# Editing a minibinder against a quorum-sensing-regulated virulence factor

The target is a quorum-sensing-regulated virulence factor from a viral metagenome.

Target sequence: MKIDYSKIPEHCQKGMKHYIEHGIIPGDFLQAIICNNLVESFARADDTNILYLFDYASFLCNEIPTSAWGSKEKMLEWANGFHPQKPDLPELSEDDYRNGGR

Starting binder: SKKKEEEARRKFRKKQLKAYKQLRKRLKESLKKAKSKKKRKKIKEAIKLDEEIIKKLKNGKDVAPELTQEAWNLLLNVFADSEDDQ

Co-folded model of the target and the binder:
């Protein structure tokens, strides 16, 4: 809603959204983008992404919090800050909490 | 093998060239829209570095990782400066 994912190539929108909104670490290309590793970004980019690096930079700067990108450490901290807000339908998630979070 | 490595380097330079040419195009478009002297200066600096990199790649030269990162950092600075600074 607040974040406009349509600014980046369509086939990467889902992976970026899952990372930002749920802390799910994406594939290697998006990790390189998120971690500010442009050399690796070039190496991993497909024929579409290689033409849209400007748009990824704009997206990072304008759409998402700076705490979510810029280094591997920031990426890992961002992801580690997430907890499932909605329990899955199975009660096992609540049992895990009661058992001390194995 | 050497032939496989040379082909990989050539392909990598071609990918970089495509990216930097597109980046240059987008930066020039941004320059046309920018009104602030400060933002225009940052965009011009980014274009200058972009063109230096394009020249190296067209000459078959590898681009040092530090220069690649510098170009990226300049691009990020372009977007960080809204001139509507807090």
């Amino acid at each position: 809603m607040k974040i406009d994912y349509s600014k980046i190539p369509e086939h990467c929108q889902k992976g970026m959204k899952h990372y930002i909104e749920h802390g799910i670490i994406p594939g290697d290309f998006l990790q390189a983008i998120i971690c500010n590793n442009l050399v690796e970004s070039f190496a991993r980019a497909d024929d579409t992404n290689i033409l849209y690096l400007f748009d990824y930079a704009s997206f990072l700067c304008n759409e998402i919090p700076t705490s979510a990108w810029g280094s591997k450490e920031k990426m890992l901290e961002w992801a580690n800050g997430f907890h499932p807000q909605k329990p899955d339908l199975p009660e096992l998630s609540e049992d895990d909490y009661r058992n001390g979070g194995r | 093998s050497k032939k496989k490595e040379e082909e990989a380097r050539r392909k990598f330079r071609k990918k970089q060239l495509k990216a930097y040419k597109q980046l240059r195009k987008r930066l020039k478009e941004s320059l046309k829209k920018a009104k602030s002297k400060k933002k225009r200066k940052k965009i011009k600096e980014a274009i200058k570095l972009d063109e230096e990199i394009i020249k190296k790649l067209k000459n078959g030269k590898d681009v040092a990782p530090e220069l690649t990162q510098e170009a990226w950092n300049l691009l990020l600075n372009v977007f960080a400066d809204s001139e509507d600074d807090q």

All structures and binding effects described here are computed predictions, not measurements.

1. K18A+Q22W+F79N underperforms the starting design, the first parent, by a wide margin in silico. In the parent, binder F79 rests against target F54, A57, S58 and C61, while binder Q22 meets target L51 and K18 only grazes it. The candidate cannot be placed reliably on the target, and no single edit can be blamed.

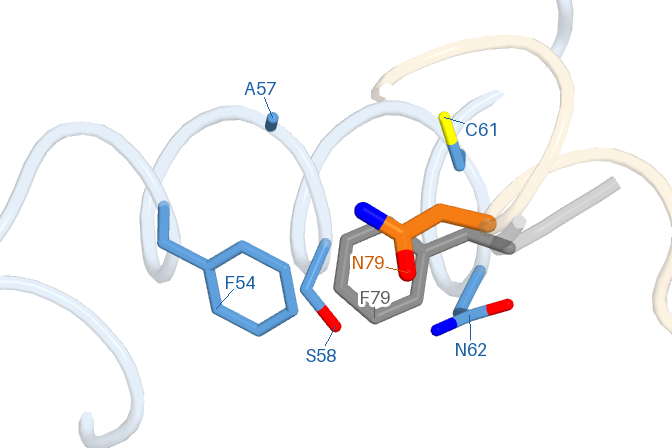
F79N beside target F54, A57, S58 and C61, with the old side chain gray, the new one orange and target residues blue. Only one of the repeated predictions is pictured each time, with dashes for its possible hydrogen bonds; the discussion ignores those that don't recur across predictions.

2. L27F+S30L+Q69E greatly outperforms the parent in silico. Binder position 27 still lies against target F54, position 30 still only brushes it, and position 69 gives up a faint contact with target N36. An aromatic neighbour may suit F54, but the contacts hardly explain so large a gain. All three edits carry forward.

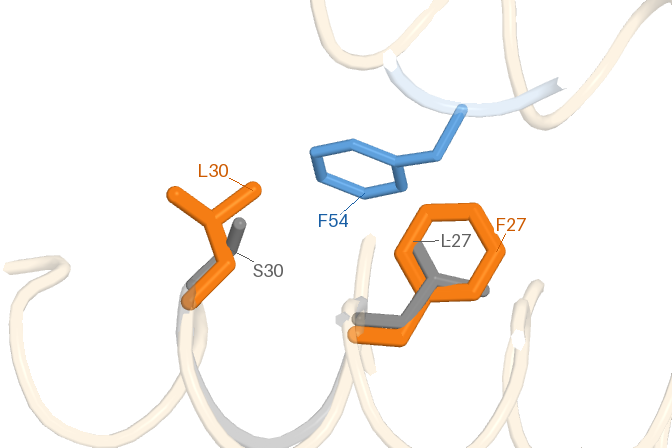
L27F+S30L beside target F54.

3. With K15M+Y20W+R26M, the candidate heavily underperforms its new parent. Binder W20 adds a contact with target L38. However, methionine reproduces neither the hydrogen bonds from binder K15 to the backbone of target F42, A43 and A45 nor the salt bridge from binder R26 to target D55. Losing that charge pair may be part of the cost.

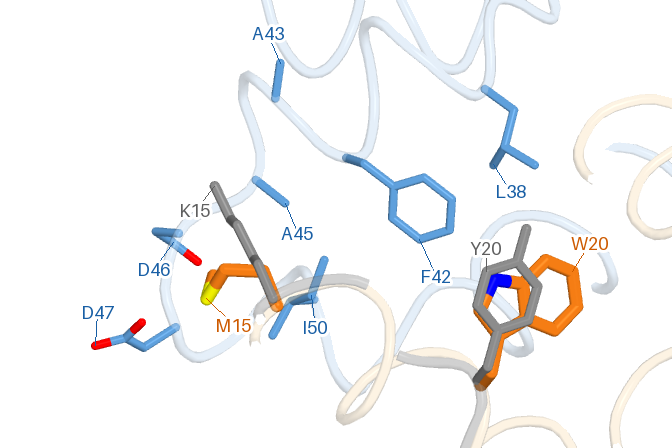
K15M+Y20W near target L38, F42, A43, A45 and I50.

4. K18M+Y20R+Q22M also underperforms by a large margin. Binder R20 keeps the contact with target F42, M22 stays on target L51, and M18 remains peripheral. Elsewhere, binder L23 loses target L53 and binder T68 loses target V39, suggesting a looser fit beyond the edited sites.

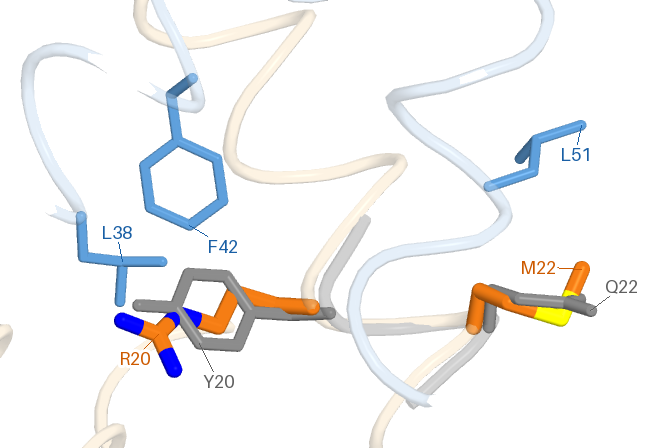
Y20R+Q22M with target L38, F42 and L51.

5. In silico, K15R+R26M+L75Y strongly underperforms. Binder R15 gains a salt bridge to target D47, but M26 forfeits the one to target D55. Binder L75 sits snugly on target F54 and A57, whereas Y75 merely skims F54, which binder F27 also leaves. The new charge pair apparently cannot offset these losses.

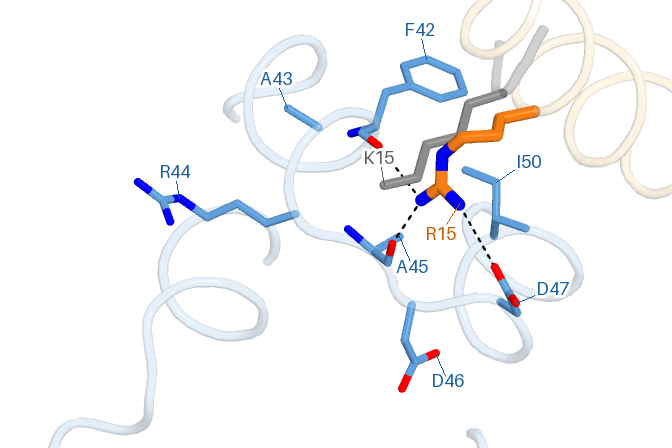
K15R among target F42, A45, D47 and I50.

6. F12V+A19V+F79Y underperforms the parent severely. In the parent, binder F12 covers target F42 and A43, A19 meets target F42 and I50, and F79 occupies the patch around target A57. The edits shrink the first, enlarge the second and add a hydroxyl to the third. No dependable complex emerges to show which matters.

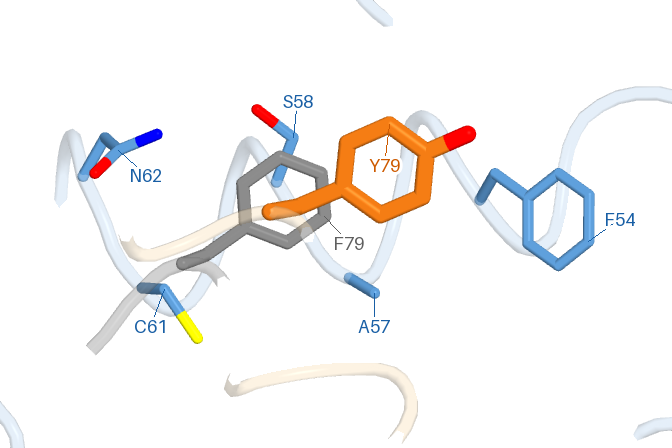
F79Y with target F54, A57, S58 and C61.

7. The candidate carrying F12Y+Y20L+R26H greatly underperforms in silico. It alters binder F12 and Y20, both aromatic partners of target F42, and replaces the arginine paired with target D55. Histidine, shorter and mostly neutral, is probably a poor substitute there, though the modelled placement is too uncertain to confirm this.

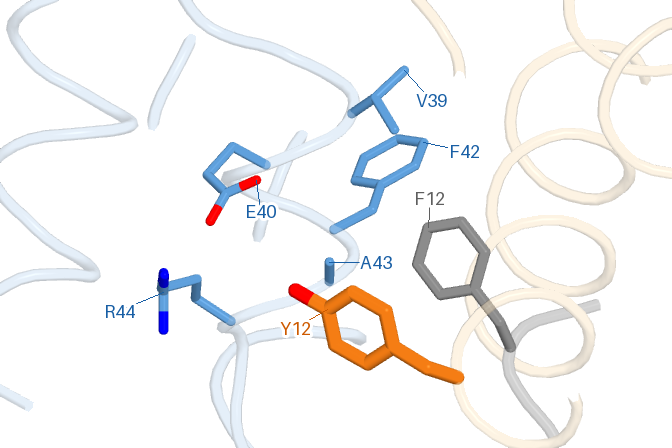
F12Y near target V39, F42 and A43.

8. F12Y+K15M+A19L underperforms by a wide margin. All three binder positions touch target F42 in the parent. Leucine might crowd the space that binder A19 occupies beside target F42 and I50, but without a trustworthy complex this remains a guess.

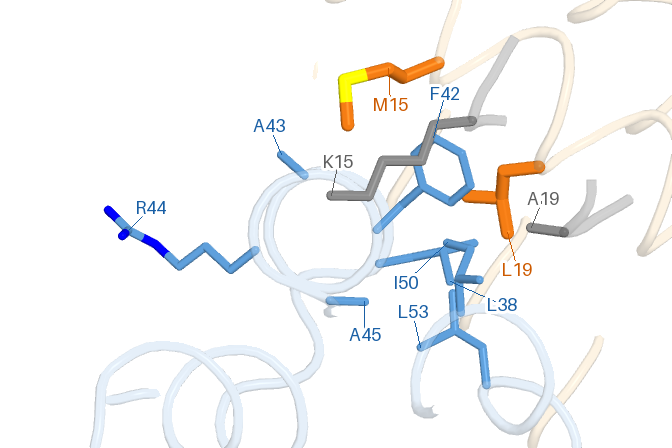
K15M+A19L with target F42, A43, A45 and I50.

9. With Q22L+T68P+F79Y, the design heavily underperforms in silico. The parent's T68 nestles against target L38, V39 and F42. Proline lacks a backbone amide hydrogen and could distort the binder's third helix here. The other edits change partners of target L51 and F54, and the candidate's own contacts are unresolved.

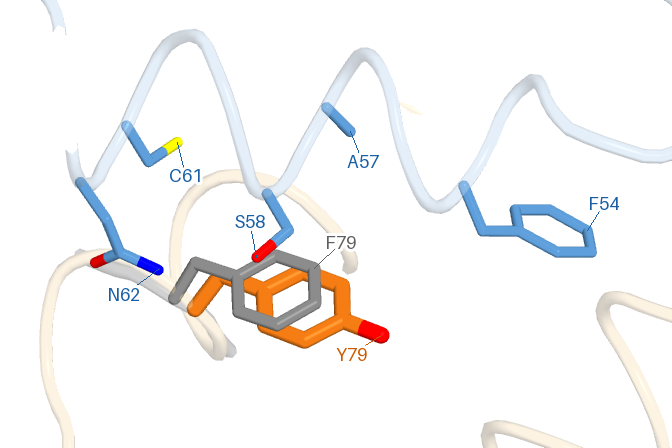
F79Y alongside target F54, A57, S58 and C61.

10. K15W+L76V+F79Y strongly underperforms the parent. It replaces the lysine that bonds to the target backbone and shortens binder L76, which reaches target A57, C61 and W69. Like both earlier F79Y candidates, it has no reliable placement. That casts suspicion on the tyrosine, although it never appears alone.

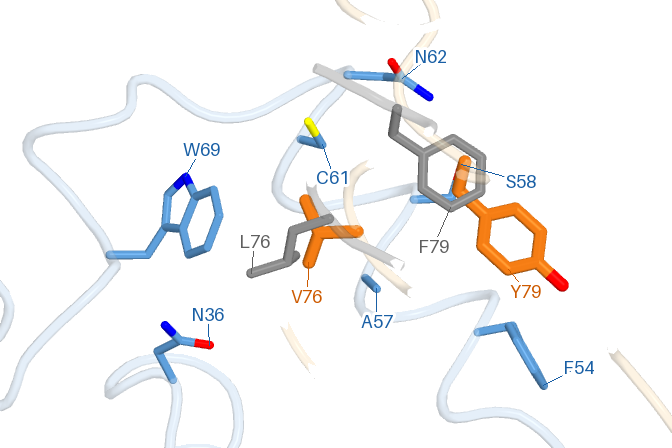
L76V+F79Y near target F54, A57, C61 and W69.

11. A19G+F79Q+E83K outperforms the parent in silico. Binder Q79 retains the phenylalanine's contacts with target F54, A57, S58 and C61, so a ring appears unnecessary. Glutamine may offer reach that asparagine lacks without the bulk of tyrosine. Binder K83 reaches target N62, where the glutamate has no lasting contact. Binder G19 only grazes target F42 and I50, while binder K18 settles onto target I50 and L51, perhaps because glycine allows a closer approach. The credit cannot be divided, and all three edits join the parent.

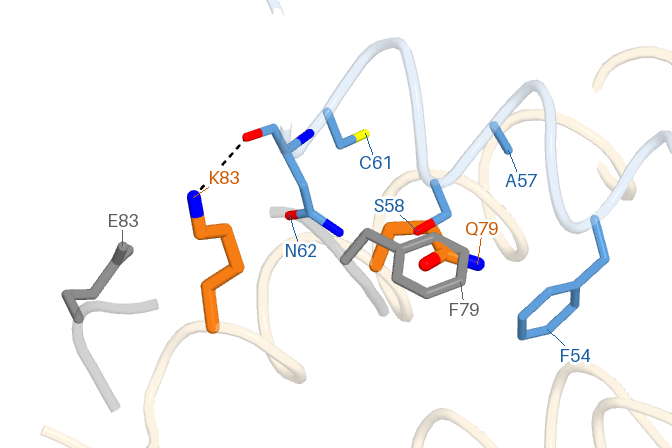
F79Q+E83K with target F54, A57, S58, C61 and N62.

12. F27L+T68I+A80M underperforms this updated parent. Binder L27 still meets target F54, and M80 reaches target C61 and W69, which the alanine does not. Yet binder I68 loses target F42, and binder W72 no longer lies against target N36. Extra hydrophobic contact in one place does not guarantee better predicted binding.

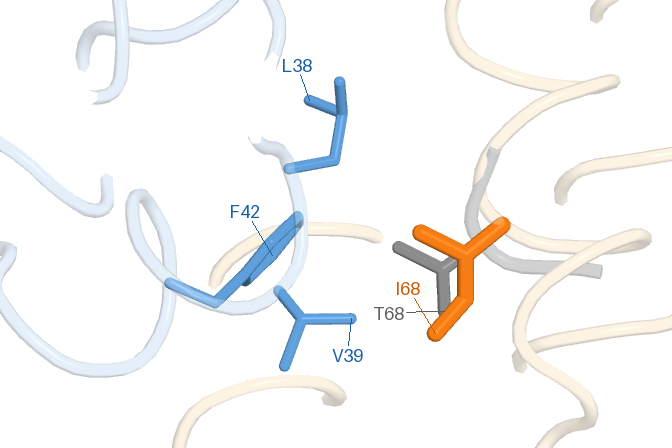
T68I beside target L38, V39 and F42.

13. In silico, L23I+T68I+E69Q underperforms as well. Binder Q69 and Q79 gain hydrogen bonds to the backbone of target N36 and F54, respectively. Against that, binder I23 drops target L53 and I68 again drops target F42. The lost packing may outweigh the new bonds.

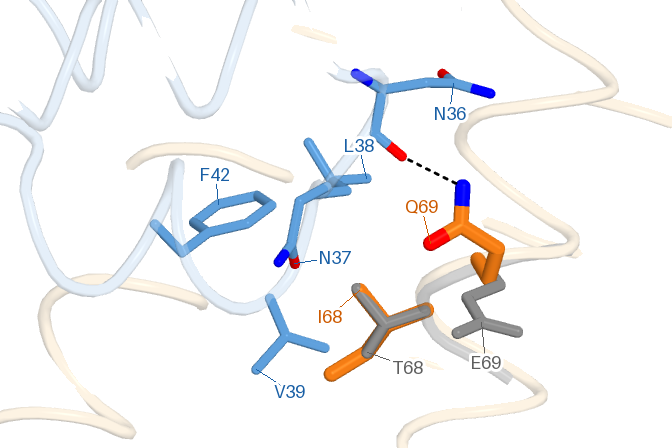
T68I+E69Q with target N36, L38, V39 and F42.

14. F12L+T68V+L75K underperforms by a large margin. Binder L12 and V68 both lose target F42, and K75 gives up the leucine's hold on target F54 and A57. Both target phenylalanines thus lose partners, and a charged side chain probably suits this nonpolar surface poorly.

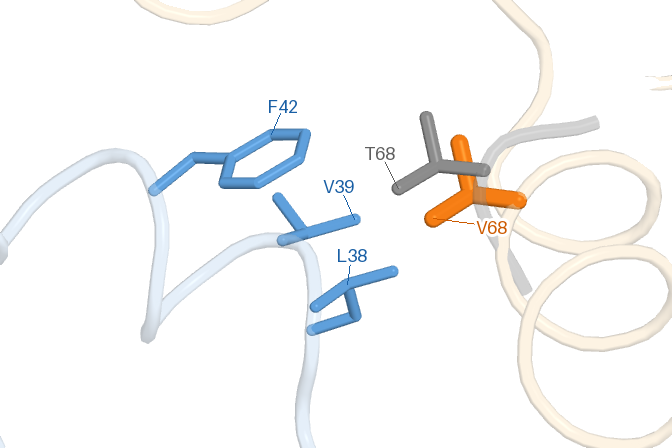
T68V near target L38, V39 and F42.

15. The K18T+R26I+T68I candidate greatly underperforms in silico. Binder T18 scarcely reaches target I50 and L51, I26 keeps target F54 but cannot pair with D55, and I68 again misses target F42. The drop exceeds those of the other T68I candidates, hinting that position 18 or 26 adds to the cost.

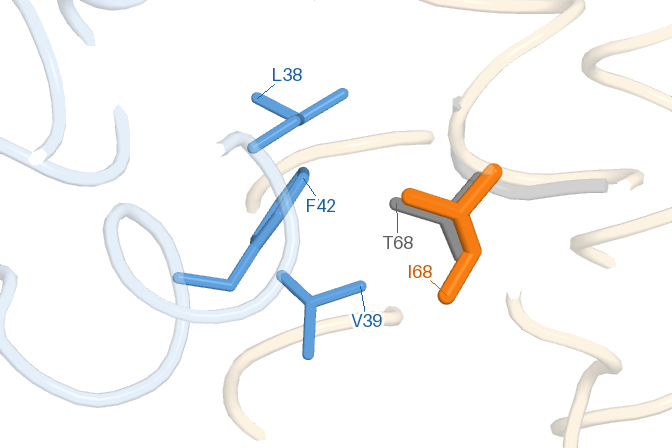
T68I with target L38, V39 and F42.

16. K15M+L76I+K83S roughly matches the parent in silico and is not carried forward. Binder I76 preserves the leucine's contacts, S83 leaves target N62, and M15 keeps target I50 but loses the backbone hydrogen bonds. Those bonds seem dispensable here, possibly because binder K18 forms a compensating salt bridge with target D47.

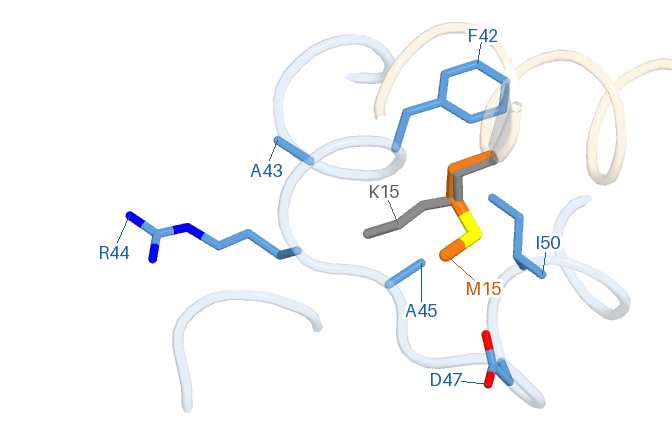
K15M among target F42, A43, A45, D47 and I50.

17. Y20R+F27W+L75R severely underperforms the parent. Arginines replace binder Y20, which rests on target F42, and binder L75, which rests on target F54 and A57, while binder F27 grows bulkier beside F54. Charge and crowding are plausible causes, but no reliable complex is available to test them.

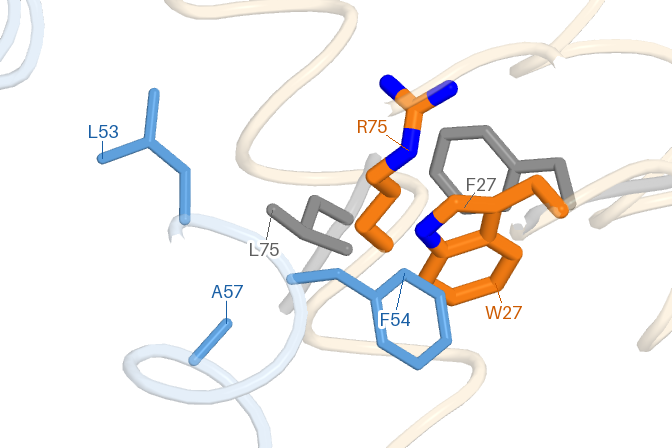
F27W+L75R laid onto the parent's pose, beside target L53, F54 and A57.

The best design is candidate 11, which carries A19G+L27F+S30L+Q69E+F79Q+E83K. It far outperforms the starting binder in silico, and its interface is predicted with confidence.

Final binder: SKKKEEEARRKFRKKQLKGYKQLRKRFKELLKKAKSKKKRKKIKEAIKLDEEIIKKLKNGKDVAPELTEEAWNLLLNVQADSKDDQ

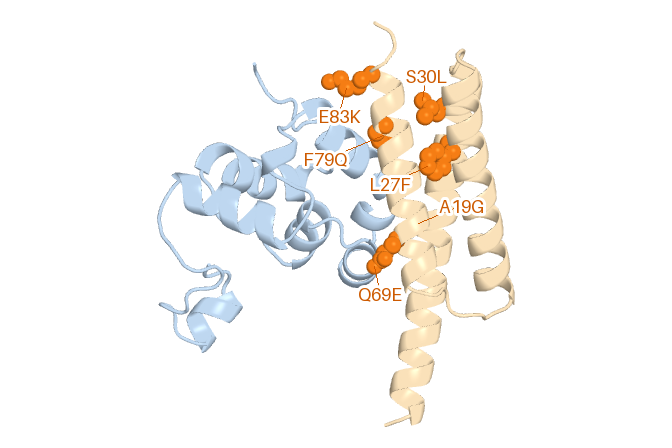
The final complex, with the target pale blue, the binder pale orange and side chains that differ from the start as orange spheres.

The predictions favor a binder that covers target F42 and F54 with its first and third helices. Around F42, they favor aromatic side chains at binder positions 12 and 20, a very small residue at 19, and threonine at 68, where isoleucine and valine both lose that contact. Around F54, they favor leucines at binder 23 and 75, phenylalanine at 27, and an arginine at 26 that also pairs with target D55.

Binder W72, never edited, hydrogen-bonds to target N36, while binder K18 and Q22 cover target L51. Leucine or isoleucine appears to serve at binder 76, and glutamine or phenylalanine fills the site at 79. The contacts of binder K15 and K83 look more negotiable.

The predictions disfavor charge or a large ring at binder 75, removal of the arginine at 26, replacement of the threonine at 68, added bulk at 19, and tyrosine or asparagine at 79. Because every candidate combines edits, each of these preferences is an inference rather than an isolated effect.